# Mutating a minibinder against an S24 family peptidase

The target is an S24 family peptidase from Burkholderiales, possibly one domain of a larger protein. Its binding site spans several strands and an adjoining helical patch, mixing hydrophobic and charged side chains.

Target sequence: MPTSEASNAVVPASVELTGPPEGYIRLEHLSAQPSMGHGAVVDELEQVVQHLDVLERWVREEVGSVDAQRIKMLTAKGRSMWPAINHRDLVFVDVAQRAIDAPGIYVVDVAGRLLLKKALILANGTLILRSENQVEFPDEERYDLAKEGDTITICGKVLAWWSLRKG

Starting binder, 85 residues: MSSSSSSSAPYILDIRLTSKDGREVEISITFDFSVEDGEVTASYSVEVEEDGEEPDEEDYEFGRGLAENNESAFEELFLEDLAAQ

A model of the two together, with the target as the first chain:
Amino acid sequence: MPTSEASNAVVPASVELTGPPEGYIRLEHLSAQPSMGHGAVVDELEQVVQHLDVLERWVREEVGSVDAQRIKMLTAKGRSMWPAINHRDLVFVDVAQRAIDAPGIYVVDVAGRLLLKKALILANGTLILRSENQVEFPDEERYDLAKEGDTITICGKVLAWWSLRKG
Amino acid sequence: MSSSSSSSAPYILDIRLTSKDGREVEISITFDFSVEDGEVTASYSVEVEEDGEEPDEEDYEFGRGLAENNESAFEELFLEDLAAQ
């Protein structure tokens, strides 16, 4: 009798967390919303919205790190990275990566605006932020980090993402 | 049966990866949520596409495991959209 069939399963919600299943790691999904990161209300820190248990082998192979203190999940918002990363996509971010040491996709806070951008730093110290969506966002942003670094925070590097759509 | 309650369009989570052989693989997890008598019920199915080849059972197991171990999280993730319909 096969146990691998897709099925209509009814699973009651569990209020008690006992840790991830064997072979899984538990990753935090953070709220990372502008309303929480800009107004400086009482907490500039990102809030954990929920946890996802992901097969450790997949994280190791596709994300590149299984350190749950470093790897966080965020929900992407907006169209600046379309069509690579879409609105509502779940992105995996290494939040210990606080500098741009190679070209890539980064989460960057620029004067309170939390952005997902392609980023690199030129040899002269210029930060370049570009959108993947060149149709709607054709201009690149350039910043001299020596002069403008106080308004710019590198929040982490995007390592992978999952696409969410409605059928 | 005509007596079933209403349901919304499904939510689909697509996960793209490169197989050991360098082929593009896409794992798609379809979540169907419905509400009956104030209770949310969920079902899921997993599809795997791999550039013209038979998909590995391991990829199906990844999709099933992800869905089974995180049903509450996915339910919460989708609740805002479900409530808006």

The binder's first strand pairs with the target's Ser163 to Gly167 stretch, while its helix lies across the target's Leu52, Trp58 and Trp162. All structures and binding effects here are computed, not measured. Each variant is compared with the baseline, the best design so far. Mutated residues always belong to the binder, and their contact partners to the target.

## Asp14 to Ala, Ser28 to Ala, Ala73 to Glu

Asp14, in the first strand, forms a backbone hydrogen bond with Ser163 and a salt bridge with Arg165. Ser28, in the second strand, grazes Arg165, and helical Ala73 sits lightly against Gln50, His51 and Leu52.

The combination is predicted to be strongly deleterious. Ala14 keeps only the backbone bond, Ala28 has no steady partner, and Glu73 packs on Gln50. The binder shifts, possibly to accommodate the larger glutamate, though no mutation is isolated.

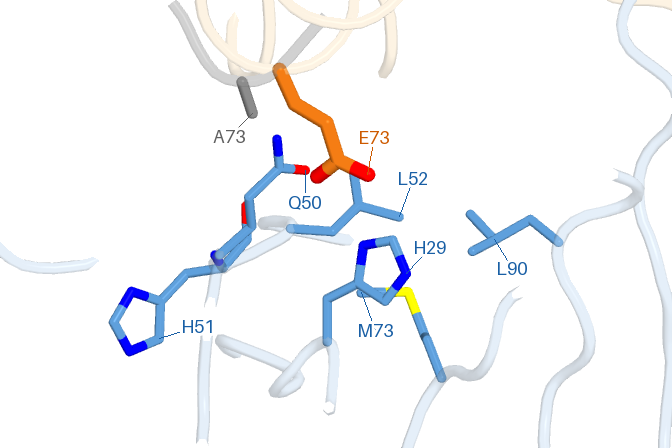
Ala73 to Glu near the target's Gln50, His51 and Leu52, with the old side chain gray, the new one orange and target residues blue. Dashes in these pictures mark polar contacts in a single prediction; the text goes by what most predictions agree on, which may be fewer bonds.

## Ile12 to Glu, Asn70 to Leu, Glu76 to Asn

Strand residue Ile12 packs on Arg165 and bonds to its backbone. In the helix, Asn70 packs on Leu52 and Asp53 and hydrogen-bonds to the Asp53 backbone, while Glu76 brushes Gln50.

Together, these mutations are predicted to be highly deleterious. Glu12 adds a salt bridge with Arg165, but Leu70 retains only Leu52 and Asn76 loses contact. The pose moves, perhaps partly because leucine cannot replace asparagine's side-chain hydrogen bond.

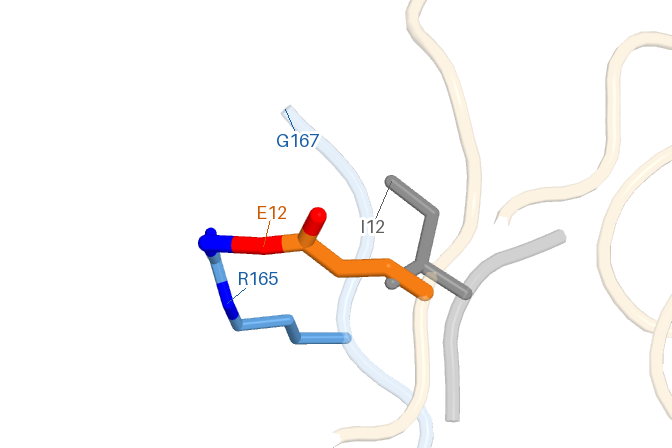
Ile12 to Glu beside the target's Arg165 and Gly167.

## Gly65 to Tyr

Gly65, in the helix, only just reaches Tyr24. Tyrosine here is predicted to be strongly deleterious. It packs on and hydrogen-bonds to Asp53, but the binder shifts and its Phe62 leaves the target's Trp58. The ring probably needs more room than the original pose allows.

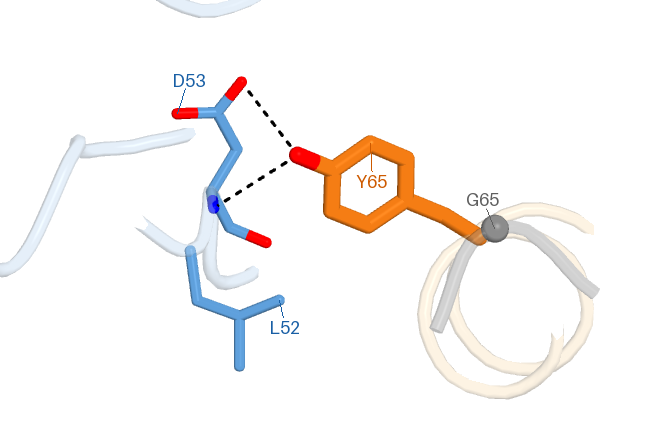
Gly65 to Tyr near the target's Leu52 and Asp53, with the old binder laid onto the new pose.

## Asp14 to Glu, Thr41 to Ala, Tyr44 to Lys

Asp14 engages Ser163 and Arg165. In the third strand, Thr41 grazes Val10 and Tyr44 has no steady partner.

This variant is predicted to be deleterious. Glu14 preserves aspartate's interactions, and neither Ala41 nor Lys44 holds the target. The binder's Asn69 loses its hydrogen bond to the target's Tyr24, so the third-strand mutations may act indirectly through the fold.

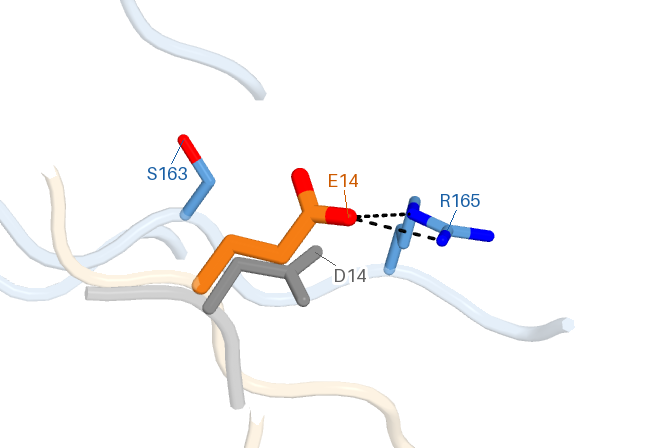
Asp14 to Glu beside the target's Ser163 and Arg165.

## Ile12 to Val

Ile12 meets Arg165 through both backbone and side chain. Shortening it is predicted to be neutral, so the baseline stays. Valine keeps both interactions and, like isoleucine, suits a strand, suggesting the extra carbon matters little.

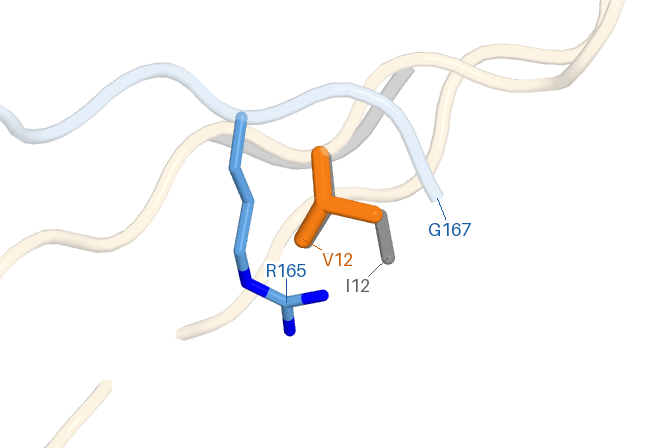
Ile12 to Val beside the target's Arg165 and Gly167.

## Leu17 to Met

Leu17, further along the first strand, packs on Glu62. Methionine is predicted to be beneficial, and this variant becomes the baseline. Met17 reaches Trp58 as well as Glu62, and the binder's Leu13 gains packing on the target's Leu164. A long, unbranched side chain may settle more easily here.

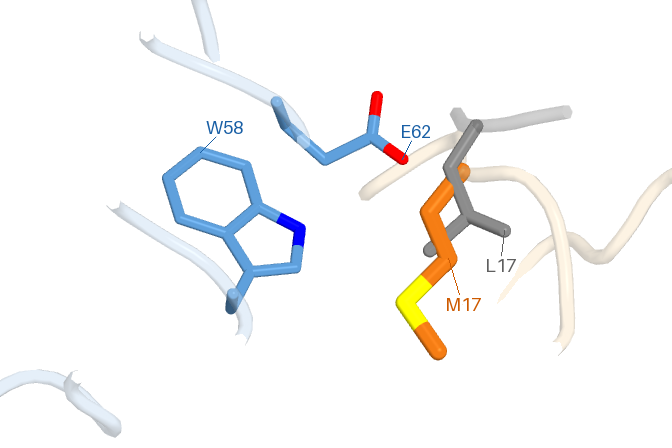
Leu17 to Met beside the target's Trp58 and Glu62.

## Glu24 to Pro

Glu24, in the second strand, makes no lasting target contact. The mutation is predicted to be neutral and is not kept. Proline also stays clear of the target, which likely explains the tolerance.

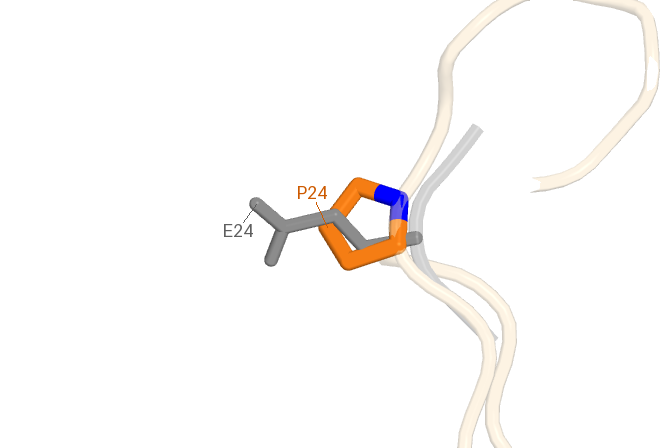
Glu24 to Pro, with no target residue close enough to draw.

## Asp14 to Tyr, Phe74 to Met, Asp81 to Ser

Asp14 salt-bridges Arg165, while in the helix Phe74 packs on Leu52 and Asp81 skims Lys166.

The set is predicted to be strongly deleterious. Tyr14 trades the salt bridge for packing on Ser163 and Arg165, and Ser81 hydrogen-bonds to Arg88 and Lys166. Met74 hardly reaches Leu52, so weaker hydrophobic packing may contribute.

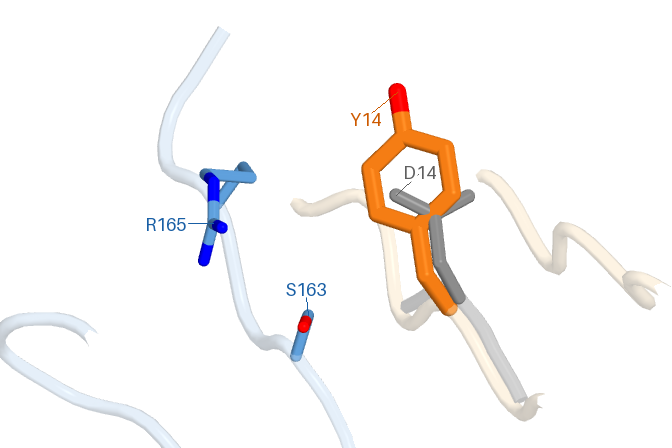
Asp14 to Tyr beside the target's Ser163 and Arg165.

## Glu76 to Lys, Leu77 to Arg, Phe78 to Glu

In the baseline's helix, Glu76 grazes Gln50, Leu77 brushes His29 and Gln50, and Phe78 packs on Leu164.

A strongly deleterious effect is predicted. Lys76 hydrogen-bonds to the Val49 backbone, Arg77 bonds to Thr75 and the Arg88 backbone, and Glu78 salt-bridges Lys166. These gains plausibly fail to repay the cost of replacing hydrophobic side chains with charges.

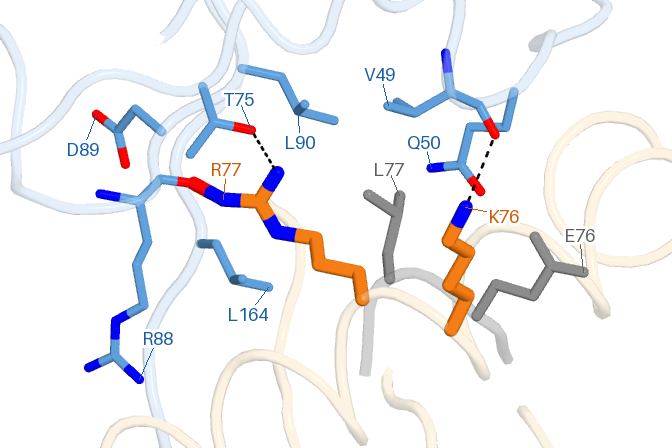
Leu77 to Arg and Glu76 to Lys near the target's Val49, Gln50, Thr75 and Arg88.

## Leu13 to Gln, Leu77 to Pro, Phe78 to Gln

Leu13 packs on Trp162 and Leu164 from the strand. From the helix, Phe78 also covers Leu164, and Leu77 lightly touches His29 and Gln50.

These mutations are predicted to be severely deleterious. The variant cannot be reliably placed on the target, so its contacts are unknown. Glutamines remove hydrophobic surface and proline can break a helix; either could be responsible.

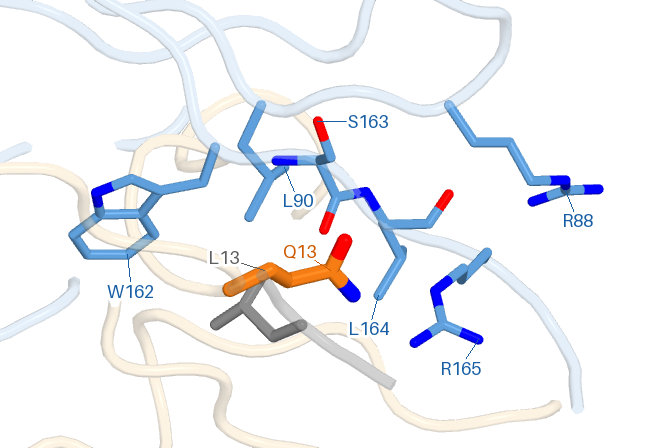
Leu13 to Gln near the target's Trp162 and Leu164, with the variant laid onto the earlier pose.

## Met17 to Arg

Met17 rests on Trp58 and Glu62. Arginine is predicted to be neutral, and methionine stays. Arg17 packs only on Glu62, so the Trp58 contact alone seems not to explain methionine's advantage over leucine. Length and flexibility, which arginine shares, may count for more.

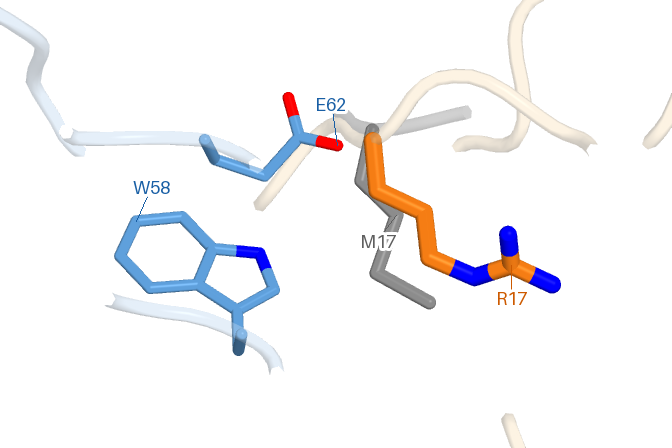
Met17 to Arg beside the target's Trp58 and Glu62.

## Ala73 to Pro

Ala73 lies lightly against Gln50, His51 and Leu52. Proline is predicted to be strongly deleterious. It packs on Gln50 and Leu52, but the binder's Asn69 and Phe74 lose the target's Tyr24 and Leu52, respectively. Lacking a backbone amide hydrogen, proline probably distorts the helix.

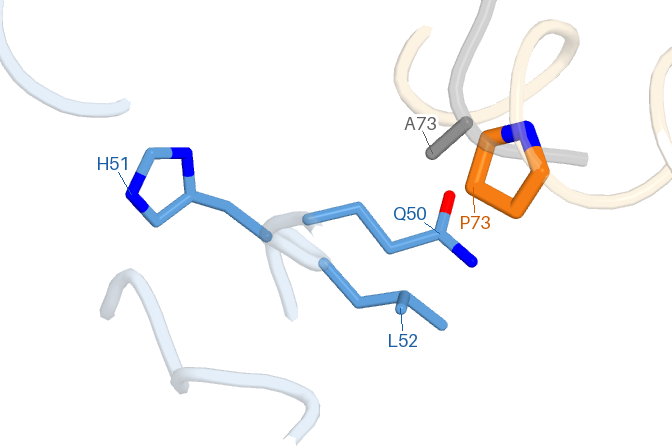
Ala73 to Pro beside the target's Gln50, His51 and Leu52.

## Ser2 to His, Pro10 to Thr, Asp14 to Glu

Ser2, in a loop, has no steady partner. Strand residue Pro10 packs on Gly167 and bonds to its backbone, while Asp14 engages Ser163 and Arg165.

The trio is predicted to be beneficial and becomes the baseline. His2 stays free, Thr10 keeps the backbone bond without the packing, and Glu14 matches aspartate's interactions. These contacts do not explain the gain. Threonine may suit the strand better, but Glu14 also appeared in a deleterious variant, and no single mutation can be credited.

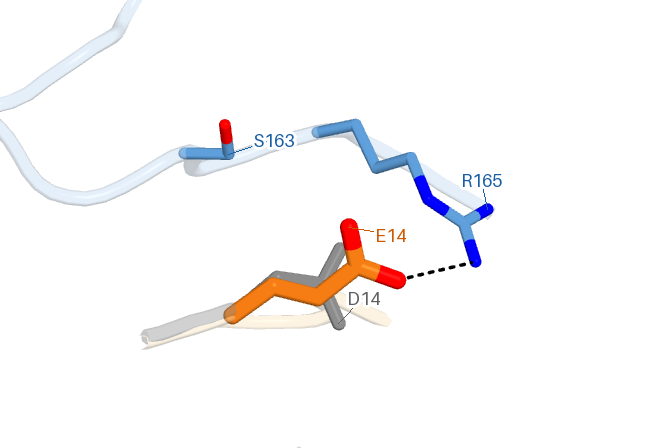
Asp14 to Glu beside the target's Ser163 and Arg165.

## Phe74 to Tyr

Phe74 packs on Leu52 from the helix. Adding a hydroxyl is predicted to be strongly deleterious. Tyr74 only skims Leu52, Trp162 and Leu164, suggesting that the polar group fits this hydrophobic patch poorly.

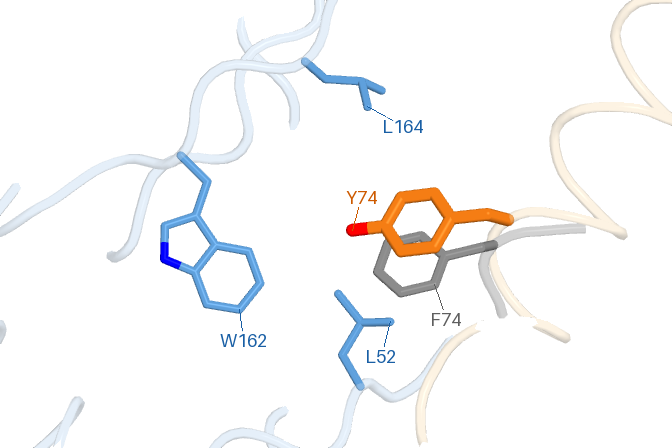
Phe74 to Tyr near the target's Leu52, Trp162 and Leu164.

## Thr10 to Pro, Ile12 to Pro, Glu14 to Asn

Thr10, Ile12 and Glu14 form backbone hydrogen bonds with Gly167, Arg165 and Ser163, respectively. Ile12 also packs on Arg165, which Glu14 salt-bridges.

The variant is predicted to be highly deleterious, and all these interactions disappear. Since the starting binder paired normally with Pro10, the likeliest cause is Pro12, which cannot donate a backbone hydrogen bond.

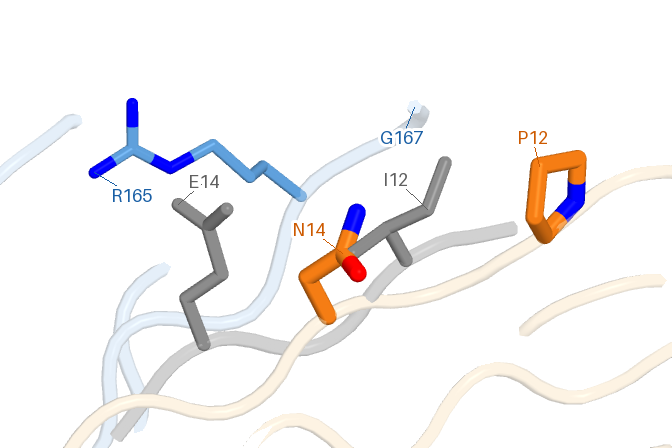
Ile12 to Pro and Glu14 to Asn near the target's Arg165 and Gly167, with the old binder laid onto the new pose.

## Glu14 to Ser

Glu14 bonds to the Ser163 backbone and salt-bridges Arg165. Serine is predicted to be neutral, leaving the baseline unchanged. Only the backbone bond survives, so the salt bridge appears dispensable.

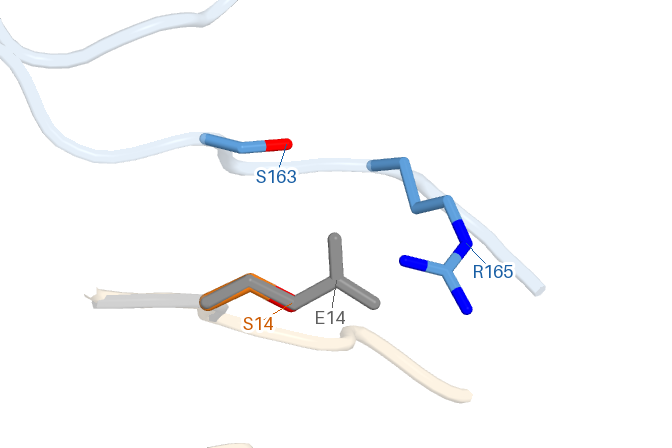
Glu14 to Ser beside the target's Ser163 and Arg165.

## What this target wants from a binder

The best design carries Ser2 to His, Pro10 to Thr, Asp14 to Glu and Leu17 to Met. It is predicted to bind better than the start, with a confidently modelled interface.

Final binder: MHSSSSSSATYILEIRMTSKDGREVEISITFDFSVEDGEVTASYSVEVEEDGEEPDEEDYEFGRGLAENNESAFEELFLEDLAAQ

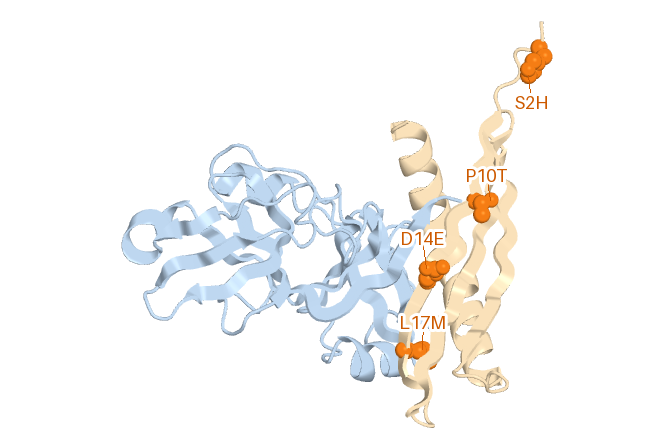
The final complex, with the target pale blue, the binder pale orange and side chains that differ from the start as orange spheres.

The predictions favor an unbroken strand whose positions 10, 12 and 14 pair with the target's Gly167, Arg165 and Ser163. Isoleucine or valine serves at binder position 12, position 14 needs no charge, and position 17 prefers a long, flexible side chain.

The favored designs also keep the binder's hydrophobic Leu13, Ile15, Phe62, Leu66 and Phe74 over the target's Leu52, Trp58, Trp162 and Leu164. The binder's polar Asn69 and Asn70 hydrogen-bond to the target's Tyr24 and Asp53, and binder positions 65 and 73 stay small.

The predictions argue against proline within the paired strand or helix, bulk at position 65, a hydroxyl on Phe74, and trading hydrophobic packing for extra polar contacts.